User: An exposed tyrosine on my target sits among leucine and isoleucine side chains from a designed minibinder. The target is a putative Fis-like DNA-binding protein from Gammaproteobacteria.

Target: MEGTAIMEADTLIQEPEVIKPVETGQSFASSVQQSLQSYFARLDGEDPVNLYSMVLAEMEVPLLRVVMRYTKNNQSKAAKILGLSRGTLRKKLAIYQIDESRR

Starting binder: SKKAKRRRLLKEIMRDSVKNFEKQLEELLKEAEEEAEEEEDDDEVVEKVLADAMKPFLKNLDRFLKEVKKIEEELEEEEEED

Backbone model:
Amino acid sequence: MEGTAIMEADTLIQEPEVIKPVETGQSFASSVQQSLQSYFARLDGEDPVNLYSMVLAEMEVPLLRVVMRYTKNNQSKAAKILGLSRGTLRKKLAIYQIDESRR
Amino acid sequence: SKKAKRRRLLKEIMRDSVKNFEKQLEELLKEAEEEAEEEEDDDEVVEKVLADAMKPFLKNLDRFLKEVKKIEEELEEEEEED
């Protein structure tokens, strides 16, 4: 018989010195989570195959597009900002066809 | 096809959330870049400021994607049992 969360976990607001919370970061996670619940309801009992890979692609494309724009298509700079190796970044850009800077 | 239909459905349902995500990312980078350029024109400093600003953003994204992976794994387990 495990008591449920009588103690709300973290007093999130009063944690000592939150590094300037990115309110927007929490917003996107909650918003996407609600979207996934709607997606499951619309599948009407069918299994959501490739869920992870599809959600990953939906989030990585805008991430990469924005960072590439801000680095003026400099892959070395973008990789540093994203915390990726240049090889990994190049593969992702090719998969999503994002790094096309020829005019 | 059934796979293409599912992908389109997911994309449609996530469209507003993805737009919001992209906008927040653009604002984060714009603010970090402007702050760095006010203090220094050195590209290395700007890269460092942007990378530091991105770390918590990417950490939150990674945490979310791990939850999505867990959901997929739980659904696979249910399918196997039934």

How do they fit together?

Reply: Every structure and binding outcome here is a model's prediction, with nothing measured. That tyrosine is the target's Tyr39, contacted by the binder's Leu9, Leu10 and Ile13. The binder's first helix runs from the target's Glu46 to Tyr70, and its second returns from Lys77 toward Pro48. Each round mutates the binder and compares it with the parent sequence, the best design so far.

User: What does Lys3Leu do, early in the first helix?

Reply: It scores above the start and becomes the parent sequence. Lysine only grazes the target's Asn50, while leucine brushes both Asn50 and Val49. A nonpolar side chain may suit the valine, though such light contact is a thin explanation.

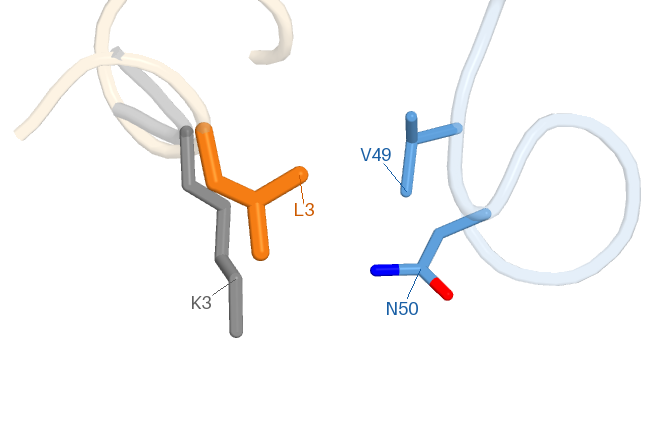
Lys3Leu beside the target's Val49 and Asn50, with the old side chain gray, the new one orange and target residues blue. The close-ups each come from a single predicted structure, whose polar contacts are dashed; the description keeps to bonds found in a majority of the models.

User: And Leu29Ala, farther along that helix?

Reply: That scores below the parent sequence. Alanine still touches the target's Tyr70, but the backbone hydrogen bond to it disappears, as does one from the binder's Glu33. Leucine's bulk probably helps seat this end of the helix.

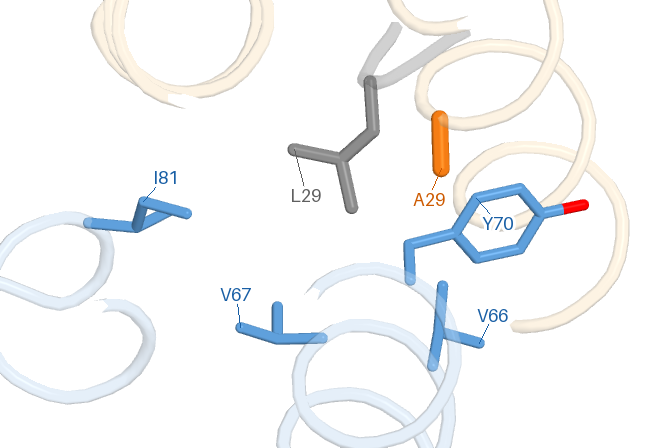
Leu29Ala with the target's Val66, Val67, Tyr70 and Ile81.

User: How about Lys30Arg with Glu72Met, one in each helix?

Reply: The pair scores far below the parent sequence. Arginine lies more fully against the target's Tyr70 than lysine does. Methionine rests on the target's Leu51 and Tyr52 but gives up glutamate's hydrogen bond to the Leu51 backbone. Losing that polar anchor could be costly, although neither mutation is tested alone.

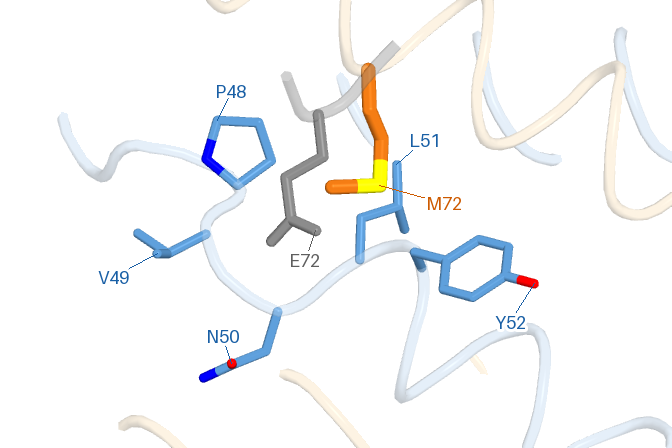
Glu72Met with the target's Pro48, Val49, Asn50, Leu51 and Tyr52.

User: What happens with Phe64Tyr in the second helix?

Reply: It scores about level with the parent sequence, which stays. Phenylalanine contacts the target's Val32, Gln33, Leu36 and Val55. Tyrosine keeps only the valines, and its hydroxyl finds no steady partner on this mostly nonpolar patch.

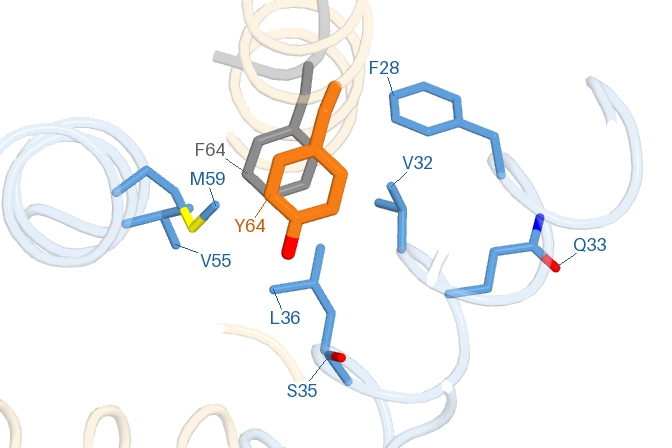
Phe64Tyr among target residues including Val32, Gln33, Leu36 and Val55.

User: And Phe64His?

Reply: Again the score is about even, so phenylalanine stays. The smaller, more polar ring trades all the old contacts for the target's Ala29. This suggests that phenylalanine's packing contributes little overall.

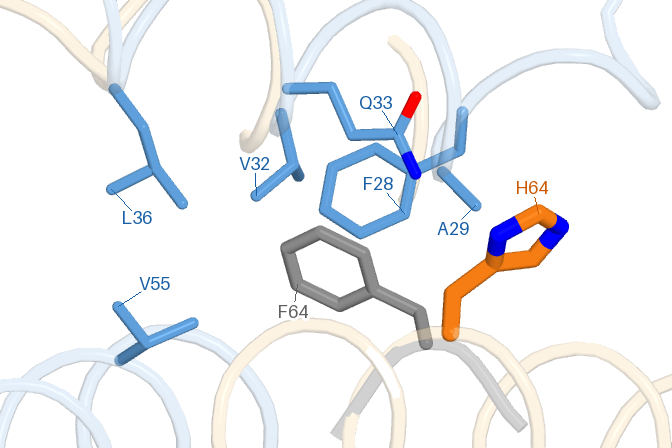
Phe64His among target residues including Ala29, Val32 and Val55.

User: What about Glu67Asp, a turn farther on?

Reply: This scores above the parent sequence and is carried forward alongside Leu3. Glutamate hydrogen-bonds to the target's Gln33, whereas the shorter aspartate has no lasting target contact. The salt bridge from the binder's Lys2 to the target's Glu46 also goes. The contacts don't explain the gain.

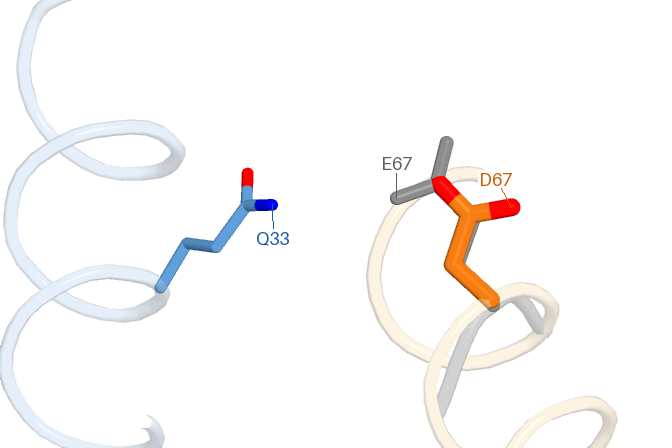
Glu67Asp near the target's Gln33.

User: Suppose the first helix takes Val18Glu and Phe21Val together?

Reply: The result scores far below the parent sequence. Glutamate keeps valine's contact with the target's Pro62 but brings a negative charge close to the target's Glu58. Phe21 spans the target's Phe28, Met59, Pro62 and Leu63, while a valine there reaches only Phe28. Charge repulsion and an underfilled hydrophobic patch are both plausible causes, and this round cannot separate them.

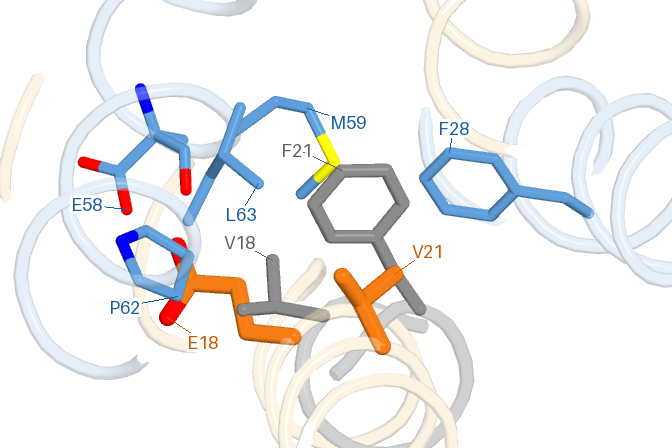
Val18Glu and Phe21Val with the target's Phe28, Glu58, Met59, Pro62 and Leu63.

User: How does Leu10Tyr with Glu72Asp fare?

Reply: Together they score far below the parent sequence. In the first helix, tyrosine keeps leucine's contacts with the target's Tyr39, Met54 and Val55 and extends to Glu58, which the binder's Met14 stops touching. Aspartate retains the hydrogen bond to the target's Leu51 backbone and also presses against that residue. The ring may crowd its site, or the shorter acid may pull the second helix too close. Preserving that hydrogen bond is evidently not enough.

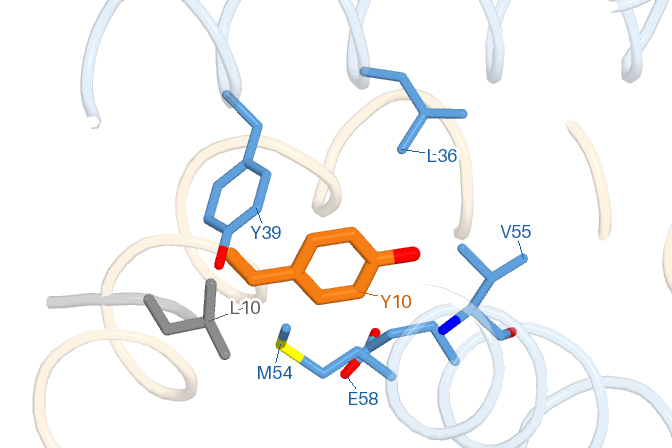
Leu10Tyr with the target's Leu36, Tyr39, Met54, Val55 and Glu58.

User: What about the neighboring mutation Lys11Arg?

Reply: It scores below the parent sequence. Lysine lies against the target's Glu58, and arginine does too while adding a salt bridge. That looks chemically favorable, so the contacts leave the drop unexplained.

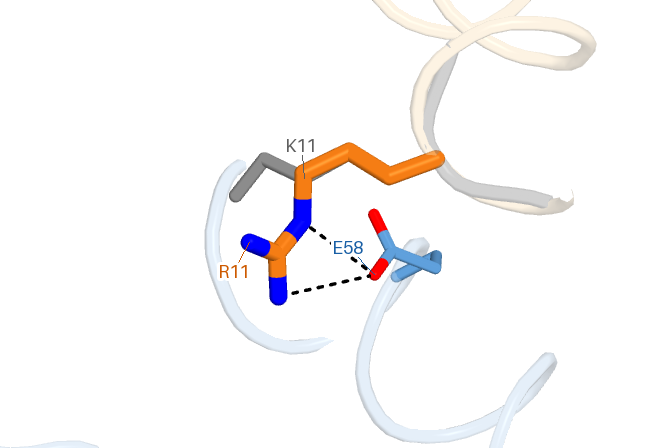
Lys11Arg by the target's Glu58, with the old binder laid onto the new pose.

User: And Arg7Ile with Lys11Gly, both in the first helix?

Reply: This variant scores far below the parent sequence, and the model cannot place it reliably on the target. In the parent sequence, Arg7 rests on the target's Met54 and Lys11 on Glu58. The mutations remove positive charge near an acidic residue, and glycine tends to destabilize helices. Either effect might contribute.

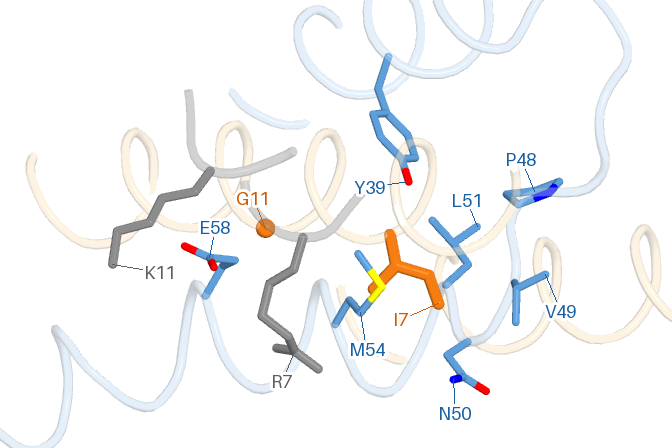
Arg7Ile and Lys11Gly laid onto the earlier design's pose, near target residues including Met54 and Glu58.

User: What comes of Leu61Pro with Phe64Tyr in the second helix?

Reply: The score falls far below that of the parent sequence, and the binder's position becomes too uncertain to read contacts from. Leu61 normally sits against the target's Phe28 and Met59, next to Phe64's patch around Val32. Since Phe64Tyr alone makes little difference in an earlier parent sequence, proline is the likelier cause. It lacks the backbone amide hydrogen that a helix needs.

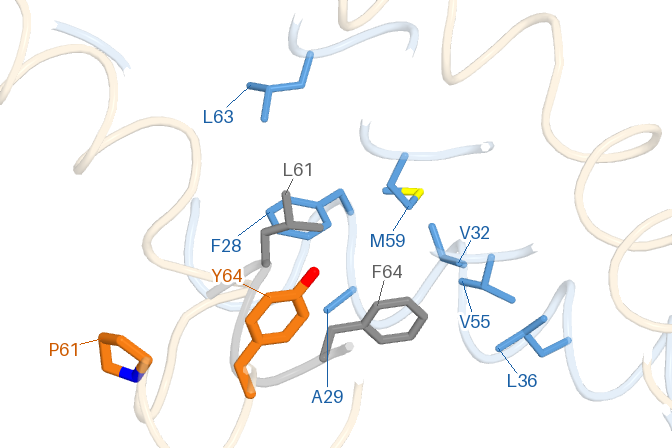
Leu61Pro and Phe64Tyr laid onto the earlier design's pose, near target residues including Phe28, Val32 and Met59.

User: How about Leu65Ala in the same helix?

Reply: On its own, it scores far below the parent sequence. Leucine nestles against the target's Val55 and Leu56, whereas alanine only skims Tyr52 and Leu56. The binder's Phe21 also loses the target's Met59. Alanine favors helices, so the likely problem is hydrophobic surface left uncovered.

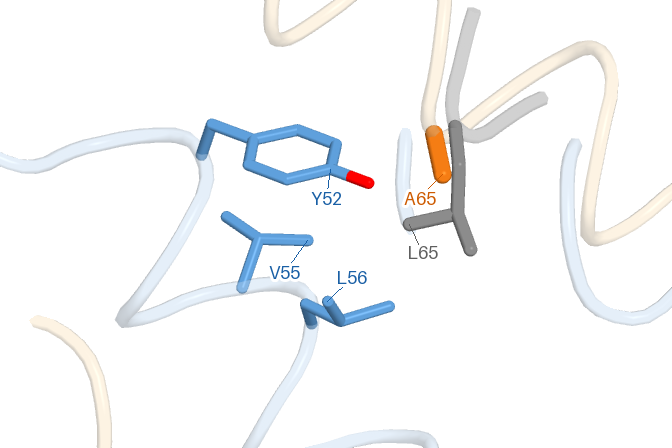
Leu65Ala with the target's Tyr52, Val55 and Leu56.

User: What do Leu9Val and Glu33Ser do in the first helix?

Reply: They score far below the parent sequence. Valine still contacts the target's Tyr39 and Arg42, and serine, like glutamate, touches and hydrogen-bonds to the target's Tyr70. The binder's Ile13 does lose the target's Arg42, but the contacts hardly account for so large a drop. Both replacements are shorter and less helix-friendly, which may matter.

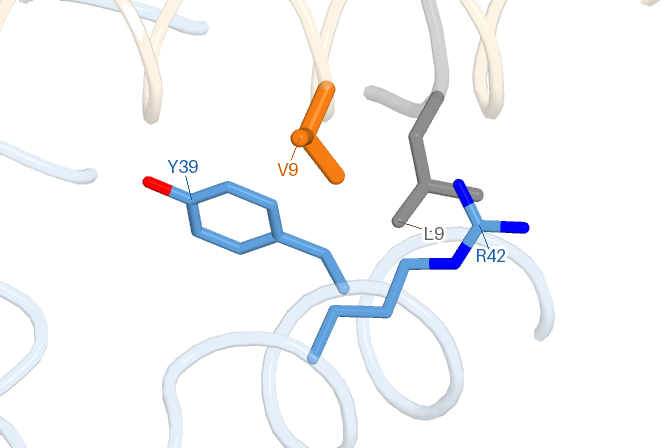
Leu9Val with the target's Tyr39 and Arg42.

User: And Glu22Gln, midway along that helix?

Reply: It scores roughly the same as the parent sequence and is not kept. Glutamate lies on the target's Pro62 and Val66, glutamine on Val66 alone. The negative charge seems dispensable beside these nonpolar residues.

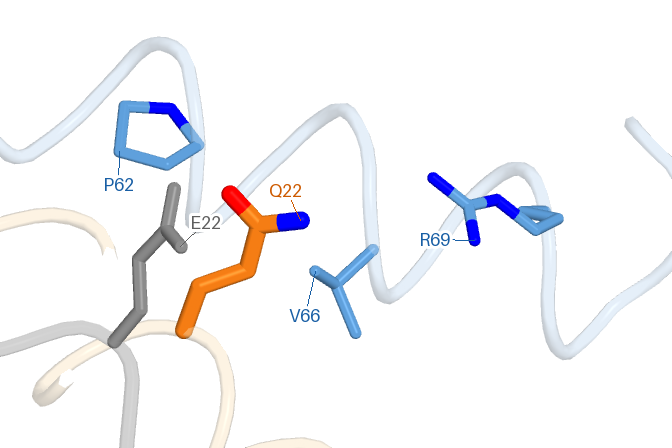
Glu22Gln with the target's Pro62, Val66 and Arg69.

User: What about Leu3Thr with Lys69Leu?

Reply: The combination scores below the parent sequence. By now Leu3 lightly touches the target's Asn50 and Met54, and threonine brushes only Met54. In the second helix, leucine rests on the target's Tyr52 just as lysine does. Giving up Leu3 may undo its earlier benefit, but Lys69Leu could also be responsible.

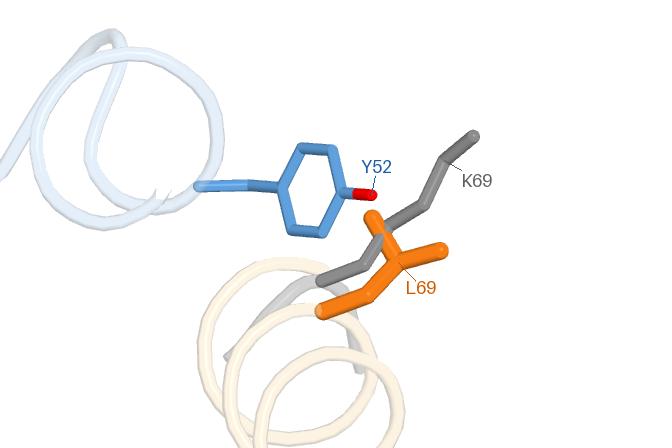
Lys69Leu beside the target's Tyr52.

User: How do Glu39Ala and Phe64Val fare?

Reply: They score above the parent sequence, and both are kept. The binder's position 39, late in the first helix, has no stable target contact before or after, though alanine may steady the helix. Valine trades phenylalanine's reach to the target's Gln33, Leu36 and Val55 for a compact fit on Ala29 and Val32.

Elsewhere, the binder's Leu3 settles onto the target's Met54, Arg6 contacts Val49, and Lys11 forms a salt bridge with Glu58, while Leu29 and Glu33 lose their hydrogen bonds to Tyr70. A smaller side chain at 64 may let the binder reseat, but neither mutation can be credited alone.

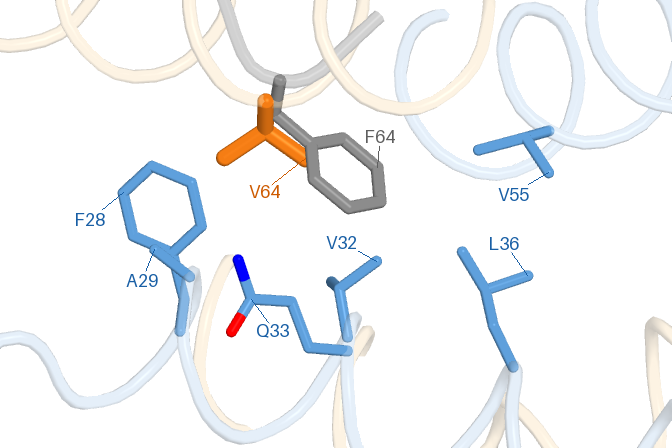
Phe64Val among target residues including Ala29, Val32, Leu36 and Val55.

User: Which design is best overall?

Reply: The one carrying Lys3Leu, Glu39Ala, Phe64Val and Glu67Asp. It scores far above the start, and its predicted interface is confident.

Final binder: SKLAKRRRLLKEIMRDSVKNFEKQLEELLKEAEEEAEEAEDDDEVVEKVLADAMKPFLKNLDRVLKDVKKIEEELEEEEEED

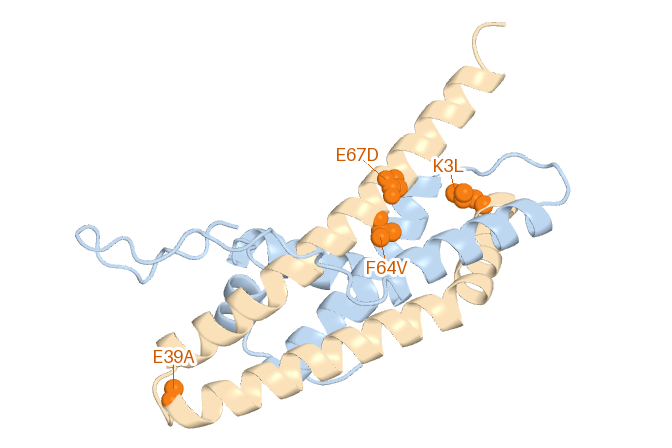
The whole final complex, with the target pale blue, the binder pale orange and side chains that differ from the start as orange spheres.

User: So what does this target want from a binder?

Reply: The predictions favor two intact helices covering a long hydrophobic surface. The clearest single-mutation evidence supports leucine at binder position 65 against the target's Val55 and Leu56, at 29 against Tyr70, and at 3 near Val49 and Met54. Paired mutations suggest, less firmly, keeping Phe21 and Leu61 on the target's Phe28 and Met59, and Leu9 and Leu10 around Tyr39.

Polar contacts border that surface in the final model. The binder's Arg6, Lys11, Glu26 and Glu47 pair with the target's Glu46, Glu58, Arg69 and Lys80, respectively. The binder's Ser17 hydrogen-bonds to the target's Ser31 and Ser35, and Glu72 to the Leu51 backbone. Lysine is favored over arginine at binder position 11, and aspartate over glutamate at 67. Position 64 accepts several side chains, including a small valine, and 22 tolerates glutamine.

The predictions argue against shrinking Leu29 or Leu65 and, more tentatively, against proline or glycine within the helices or an acid facing the target's Glu58. An added contact does not by itself mean better predicted binding.